The target was a SnoaL-like protein from Nocardia.

Target sequence: MTTSTRTNAELAQAWLDALDNVDNFAPLCAPGAQVWHSNDNIWISFEKAIENVHTVGGLPTMTNRRFTVTDDGFLVQFSGELNGQKIHNTIIVRTENGFATHAEEYIGLELDPAVLGTVSNA

Starting binder sequence: SEEEEQRKIKSPLAREIMRELRALFRTHGKDAAVRKKIKDAIDLALFLFSDEDFFKALLALKKAIEEAEQ

Structure prediction before any mutation:
């Protein structure tokens, strides 16, 4: 049996698996790794992000999970639903030496067709 | 205080969301359907935003709503 340094593909799969248990993100991250959200353009530590998830009681169940390896790391895509609001996420992760250092999270809200009808009737 | 919490929030959008949610609770918070909509909006905002002061303000409002419901 041969072991090797974790590849970006292995990291990407582990990242997707950690969506089910966010404490599993910690071993994937380099010290001082940070995450950014497009919605407010703010970087926070992964440690704080994990703490925040615990405070709110966890993540919704995520579906449609897939990844793409990039030159500098990987990206993951998945979908979820929170209180009837469907969301679609992309996270672009930069890696160094088998660990995530930066993650940029883009969260899209699936629009309700009624929103489009409301705008048309305005 | 709510005003002090509000001023710490960095994003203008987050500050406006917080102001509107508090106002909605104050004016229509006796209506259970309105309280549910506010709590759902809080849950979504907690997922979408990283601003720590906004996070704390949202949790405090959610707790106040839940306490009012007993």
């Amino acid at each position: 049996m041969t072991t090797s340094t974790r590849t970006n593909a292995e990291l990407a799969q582990a990242w997707l698996d950690a969506l089910d248990n966010v404490d599993n993100f910690a071993p994937l991250c380099a010290p001082g790794a940070q995450v950014w959200h497009s919605n407010d353009n703010i970087w926070i530590s992964f440690e704080k992000a994990i703490e925040n998830v615990h405070t709110v009681g966890g993540l919704p169940t995520m579906t449609n999970r897939r990844f793409t390896v990039t030159d500098d790391g990987f990206l993951v895509q998945f979908s979820g639903e929170l209180n009837g609001q469907k969301i679609h996420n992309t996270i672009i992760v930069r890696t160094e030496n088998g660990f995530a250092t930066h993650a940029e999270e883009y969260i899209g809200l699936e629009l309700d067709p009624a929103v489009l009808g409301t705008v048309s009737n305005a | 205080s709510e005003e002090e919490e509000q001023r710490k929030i960095k994003s203008p959008l987050a500050r406006e969301i917080m102001r509107e949610l508090r106002a909605l609770f104050r004016t229509h918070g006796k209506d259970a359907a309105v309280r549910k909509k506010i709590k759902d909006a809080i849950d979504l905002a907690l997922f979408l935003f990283s601003d720590e002061d906004f996070f704390k303000a949202l949790l405090a409002l959610k707790k106040a709503i839940e306490e009012a419901e007993q």

All structures, and all gains, losses and neutral effects described here, were computed rather than measured.

The first design changed the binder's F to M at position 47 and F to L at position 55. F47 had rested against the target's L59, M62, L82, I87 and I107, and F55 against its N52, T55 and V56. The pair was predicted to be highly damaging, and the starting sequence remained the baseline. No reliable binding mode emerged. Giving up both rings probably removed too much nonpolar surface, though the two effects could not be separated.

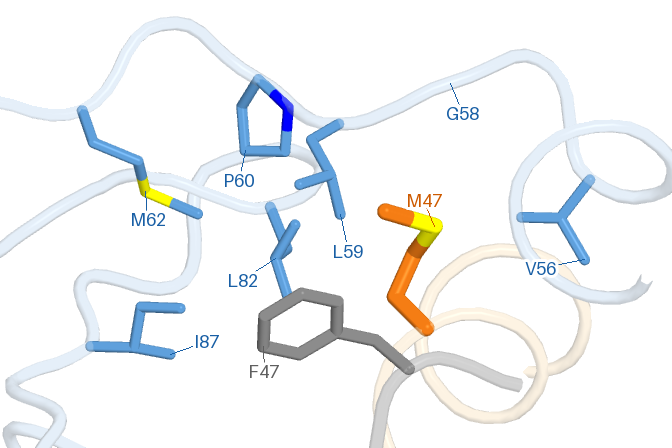
F to M at position 47 near target L59, P60, M62, L82 and I87, with the old side chain gray, the new one orange and target residues blue. Each close-up shows one of several predicted models, with close polar atoms joined by dashes; the text follows the consensus of the predictions, so the two can differ.

Two mutations came next, T to K at position 27 in the binder's second helix and A to G at position 41 in its third. Neither original residue had a consistent contact with the target. The combination was predicted to be neutral and was not kept. The replacements also stayed clear of the target, which probably explained the indifference.

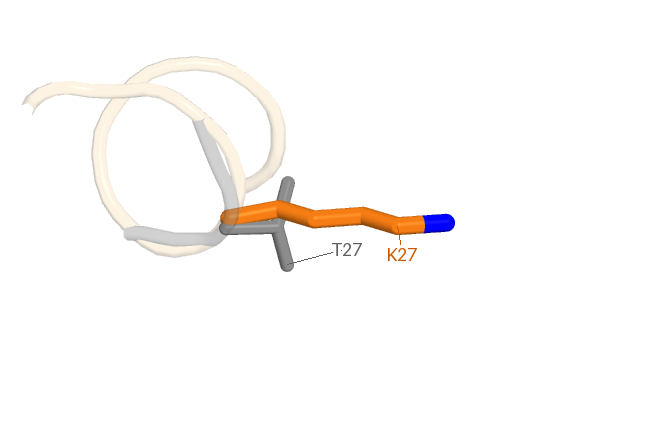
T to K at position 27, with no target residue near enough to be drawn.

Another design combined D to L at position 40 with F to V at position 55. The binder's D40 had hydrogen-bonded to target N83, while F55 lay against target N52, T55 and V56. The predicted effect was strongly negative, and both were discarded. The binder could not be placed with confidence. Leucine has no side-chain group for hydrogen bonding and valine is much shorter than phenylalanine, so either might have contributed.

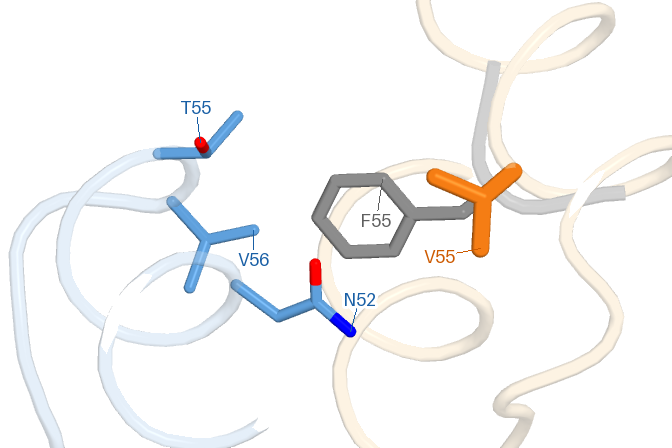
F to V at position 55, with target N52, T55 and V56.

In the binder's fourth helix, F to E at position 55 was paired with L to M at position 59. F55 had covered target N52, T55 and V56, whereas L59 only grazed T55. This was expected to reduce affinity sharply, and the baseline stood. The modelled complex was too uncertain to interpret. A charge beside target V56 was plausibly costly, but the methionine's share was unknown.

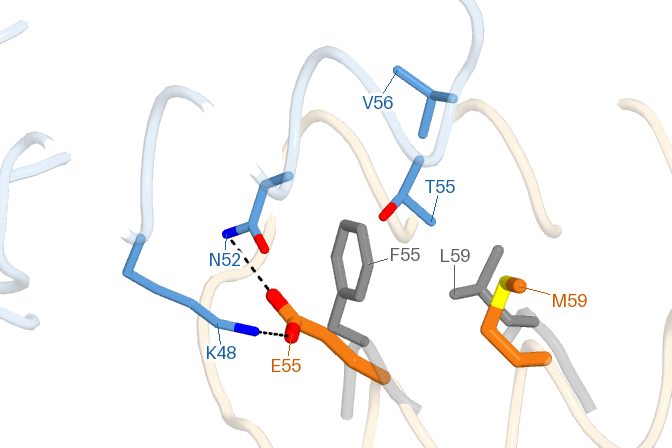
F to E at position 55 and L to M at position 59, with target K48, N52, T55 and V56.

The binder's L48, at the end of the third helix, touched target N39, I107 and L109. Changing L to A at position 48 was predicted to be severely deleterious, and this design was set aside. It yielded no trustworthy pose. In this sequence, apparently, nothing made up for the leucine's lost nonpolar contacts.

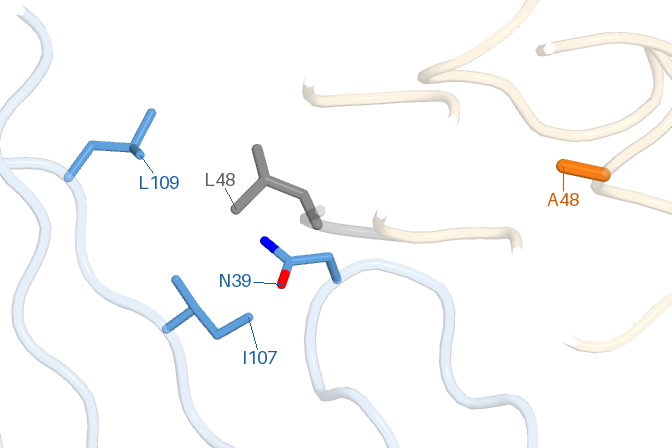
L to A at position 48, laid onto the earlier design's pose, with target N39, I107 and L109.

One turn earlier in that helix, L to V at position 44 replaced a side chain that lay against target L82, Q85 and L109. The mutation was expected to hurt, so leucine stayed. Valine retained contact only with L82. Its shorter side chain probably could not span the patch, and branching close to the backbone also suits a helix less well.

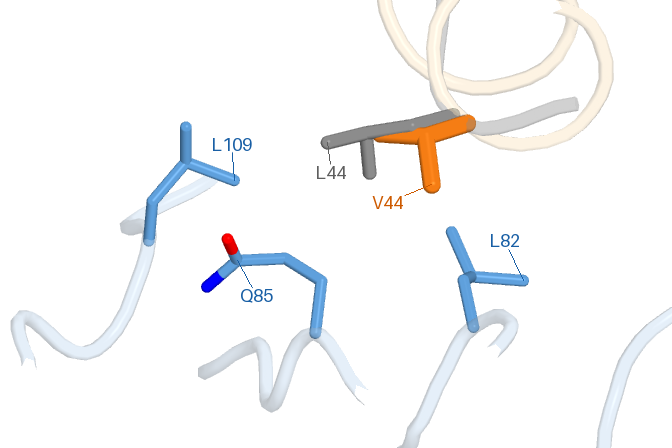
L to V at position 44, with target L82, Q85 and L109.

The next design joined L to A at position 48 with D to G at position 53. L48 had met target N39, I107 and L109, while D53, in the fourth helix, had no regular partner on the target. Together they were predicted to be beneficial, and this became the baseline. A48 gave up the leucine's contacts but formed a hydrogen bond to target N39 through its backbone. Binder S50 gained one to the backbone of target I42, although binder D51 now sat near the like-charged target D40.

G53 itself made no lasting contact. Since the alanine alone had fared so poorly, its value evidently depended on the glycine, which may have let the neighboring loop settle differently. The glycine was never tested by itself.

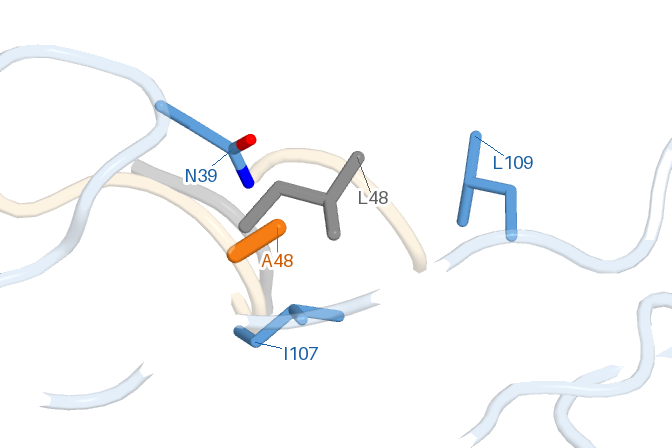
L to A at position 48, with target N39, I107 and L109.

On this new baseline, F to N at position 49 was tried with E to L at position 52. F49, in the loop between the third and fourth helices, had leaned on target N39 and D40, and E52 had lain against target K48. The predicted effect was strongly negative, and neither was retained. No dependable placement was found. The loss of the ring, of the acid beside a lysine, or of both could have been responsible.

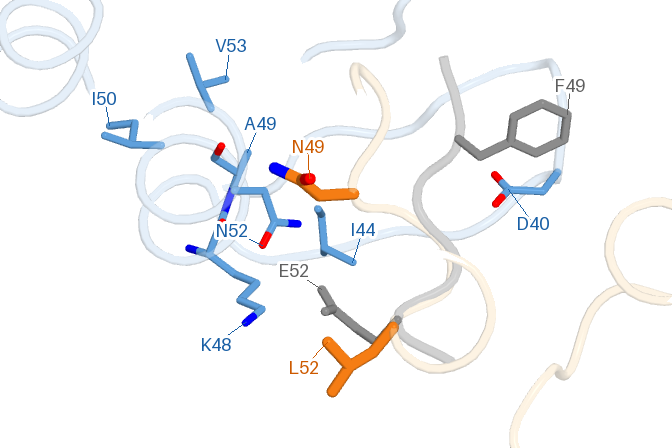
F to N at position 49 and E to L at position 52, laid onto the earlier design's pose, with nearby target residues including D40, I44, K48 and N52.

A to D at position 60 altered a fourth-helix residue that did not consistently reach the target. It was predicted to be tolerated, with no clear gain, and the baseline was unchanged. The aspartate found no partner either, so its charge probably mattered little to the interface.

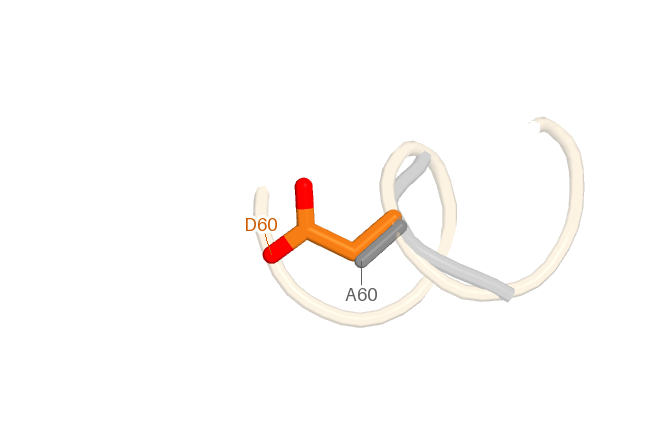
A to D at position 60, with no target residue within drawing range.

In the baseline, binder L44 contacted target L82 and L109. The mutation L to M at position 44 was predicted to be neutral and was not adopted. Methionine kept those contacts and also reached target Q85 and I87, while binder L59 lost touch with target T55. Taken with the valine result, this suggested that the position needed a nonpolar side chain of sufficient length, but gained little from further reach.

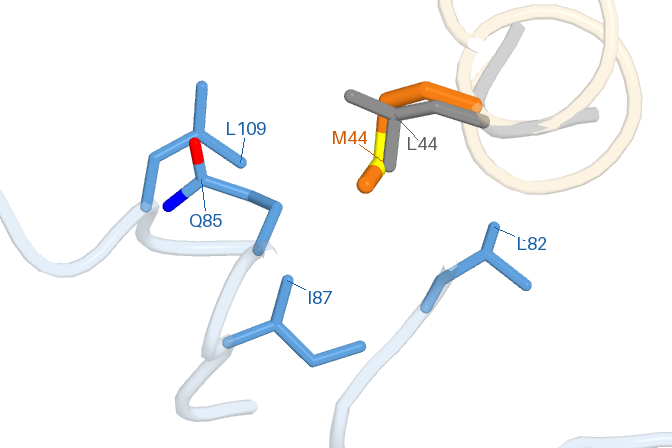
L to M at position 44, with target L82, Q85, I87 and L109.

L to Q at position 59 replaced a binder residue that now rested on target T55. This was expected to hurt badly, and leucine was kept. The binder's position became uncertain. So modest a contact did not fully explain the size of the effect; the leucine may also have supported the binder's own helix packing, which a polar amide would do poorly.

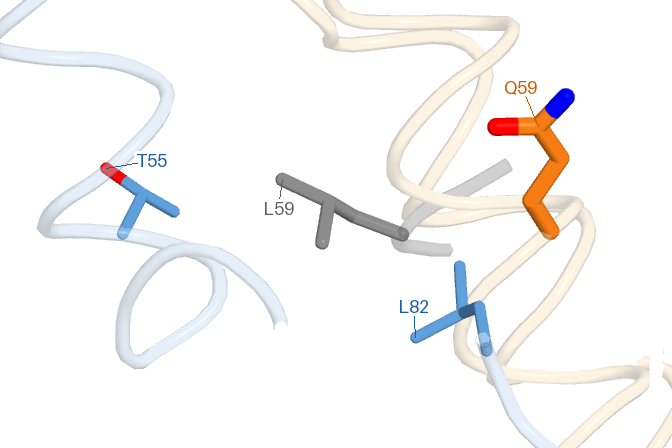
L to Q at position 59, laid onto the earlier design's pose, with target T55 and L82.

F to Y at position 55 added a hydroxyl to the binder ring that sat on target N52, T55 and V56. It was predicted to be very damaging and was dropped. Tyrosine hydrogen-bonded to the backbone of N52 and still touched N52 and T55, but no longer V56. Binder F47 picked up target L82, and binder D51 moved away from target D40. However, binder S50 lost its bond to the target I42 backbone, and binder E52 left target K48. Accommodating the hydroxyl seemed to shift the interface at a cost the new bond did not repay.

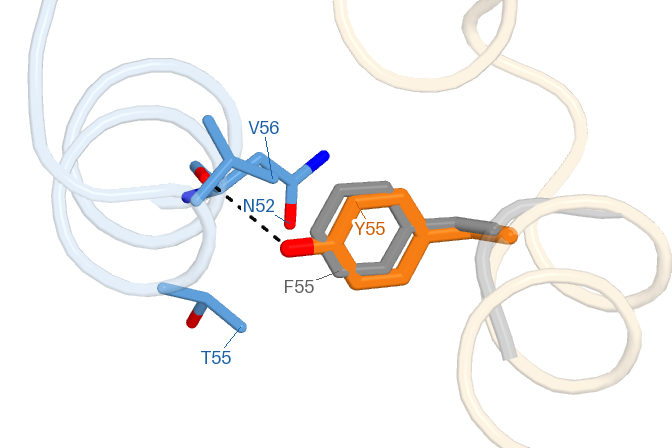
F to Y at position 55, with target N52, T55 and V56.

A double mutation introduced F to H at position 47 and L to H at position 59. Binder F47 had nestled among target L59, P60, M62, I87 and I107, and the binder's own L59 touched target T55. The design was expected to reduce affinity greatly and was abandoned. It gave no credible complex. Histidine's polar ring was probably a poor substitute at these nonpolar positions, though neither change was tested alone.

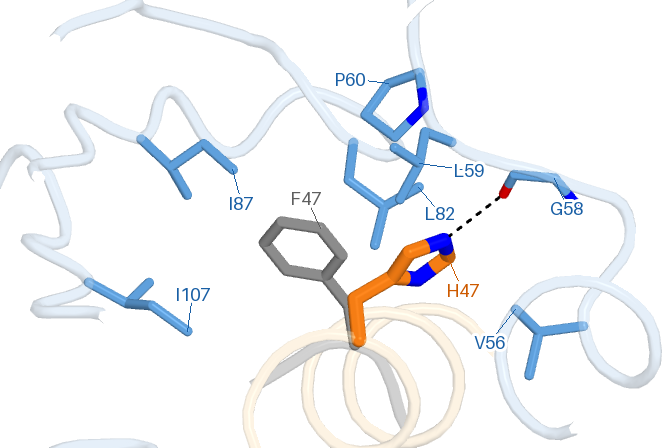
F to H at position 47, with nearby target residues including V56, L59, P60, L82, I87 and I107.

Two binder loops were altered by S to P at position 11 and D to Q at position 51. S11 had just brushed target D40. D51 had touched target I42 and bonded through its backbone to target D40, despite their like charges. The predicted effect was negative, so the baseline held. P11 made no consistent contact, while Q51 preserved the backbone bond and the I42 contact without the repulsion. Binder F47 and A48 gained contact with target L82 and N39, respectively, but the bond from binder S50 to the target I42 backbone and the contact of binder E52 with target K48 disappeared. Those losses may have outweighed the gains, and could not be assigned to either mutation.

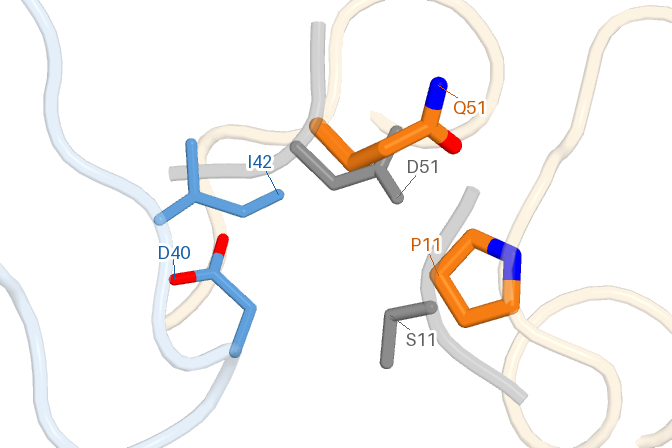
D to Q at position 51 and S to P at position 11, with target D40 and I42.

With F to T at position 55, a small polar residue replaced the binder ring lying across target N52, T55 and V56. This was predicted to be strongly deleterious, and phenylalanine stayed. No well-defined pose resulted. Threonine was probably too short and too polar to cover that face of the target helix.

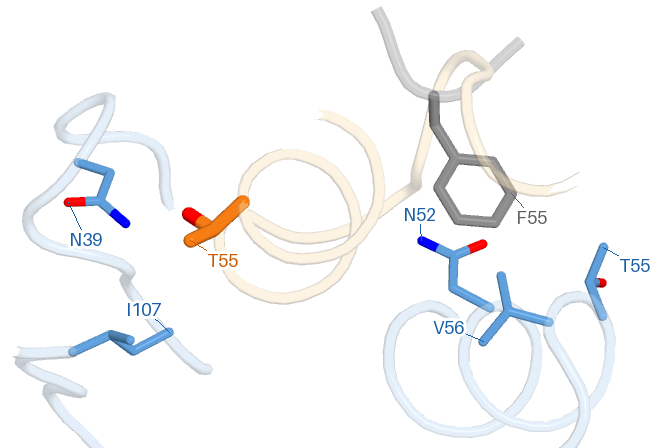
F to T at position 55, laid onto the earlier design's pose, with target N39, N52, T55, V56 and I107.

The same ring, with the same target neighbors, was exchanged in F to N at position 55. The predicted effect was heavily negative, and the mutation was rejected. The binding mode was unresolved. Although an amide could in principle pair with target N52 or T55, the site seemed to favor a broad nonpolar surface over hydrogen bonding.

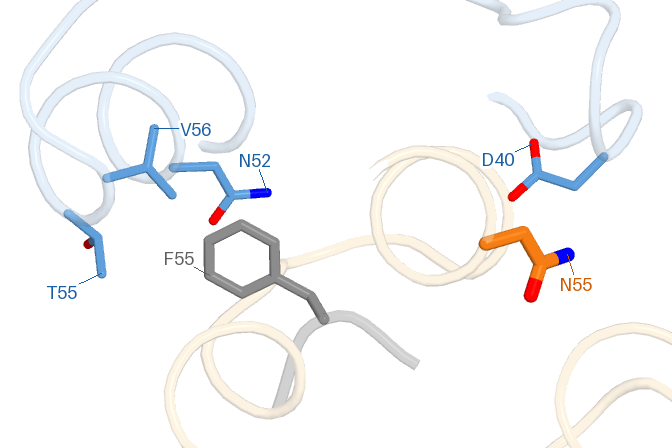
F to N at position 55, laid onto the earlier design's pose, with target D40, N52, T55 and V56.

A further design carried F to M at position 49 and F to L at position 55. Binder F49 had contacted target N39 and D40, and F55 target N52, T55 and V56. The pair was expected to hurt substantially and was not carried forward. M49 kept the same neighbors, while L55 lost T55. Binder F47 and A48 gained contact with target L82 and N39, and binder D51 drew away from target D40, but the hydrogen bonds from A48 to target N39 and from S50 to the target I42 backbone were gone. Nonpolar character alone seemed insufficient to hold the loop in place, though the fault could have lain with either mutation.

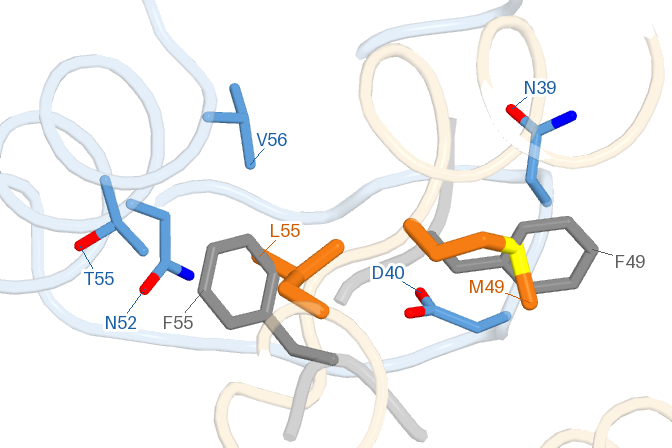
F to M at position 49 and F to L at position 55, with target N39, D40, N52, T55 and V56.

S to N at position 50 changed a binder loop residue that touched target I42 and I44. The serine had hydrogen-bonded to target H37, to the backbone of I42 and, through its own backbone, to target D40. The mutation was predicted to be advantageous and became the baseline. Asparagine kept all of these interactions, added a bond to the backbone of target V35 and lay against H37. Binder A48 gained a backbone bond to H37, and binder D51 was no longer close to the charge of target D40. The longer amide, able both to donate and to accept hydrogen bonds, probably bridged the target's strands better than a hydroxyl could.

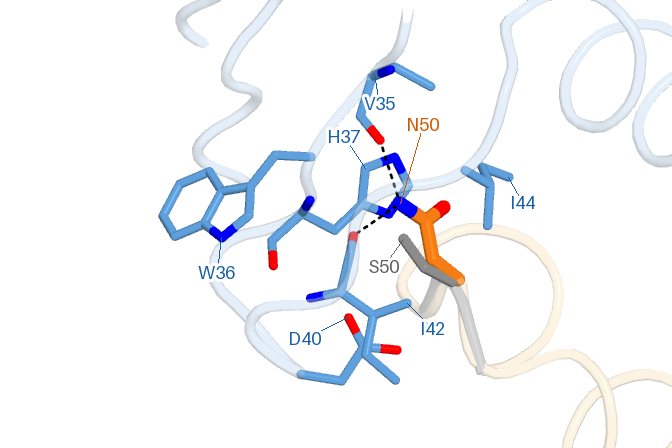
S to N at position 50, with target V35, W36, H37, D40, I42 and I44.

That design was the best overall, carrying L to A at position 48, S to N at position 50 and D to G at position 53. It was predicted to be highly advantageous relative to the start, and its interface was modelled with confidence.

Final binder sequence: SEEEEQRKIKSPLAREIMRELRALFRTHGKDAAVRKKIKDAIDLALFAFNDEGFFKALLALKKAIEEAEQ

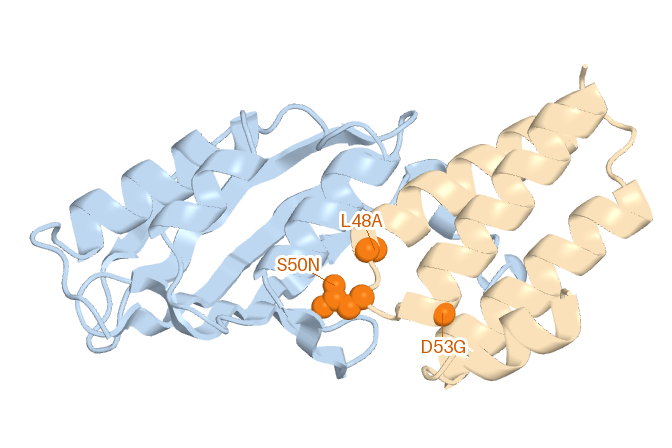
The whole final complex, with the target pale blue, the binder pale orange and side chains that differ from the start as orange spheres.

Overall, the predictions favored nonpolar anchors on either side of a hydrogen-bonding loop. Binder F55 covered target N52, T55 and V56, and every design that replaced it fared much worse, even with tyrosine. Binder F47 occupied the patch of target L59, P60, M62, I87 and I107, although its replacements were tested only alongside other mutations. Position 44 favored leucine or methionine against target L82 and L109, and binder position 59 favored leucine over glutamine.

In and around the loop, the predictions favored asparagine at position 50, bonding to target V35, H37, D40 and I42, and alanine at position 48 when accompanied by glycine at position 53. Binder D40 and D43 at target N83, L46 at V56, F49 at N39 and D40, D51 at D40 and I42, and E52 at K48 completed the modelled interface, but their individual contributions were not established. Positions 27, 41 and 60 tolerated the changes tried. The predictions argued against shortening the anchors, making them polar, or adding a hydrogen bond at the expense of their fit.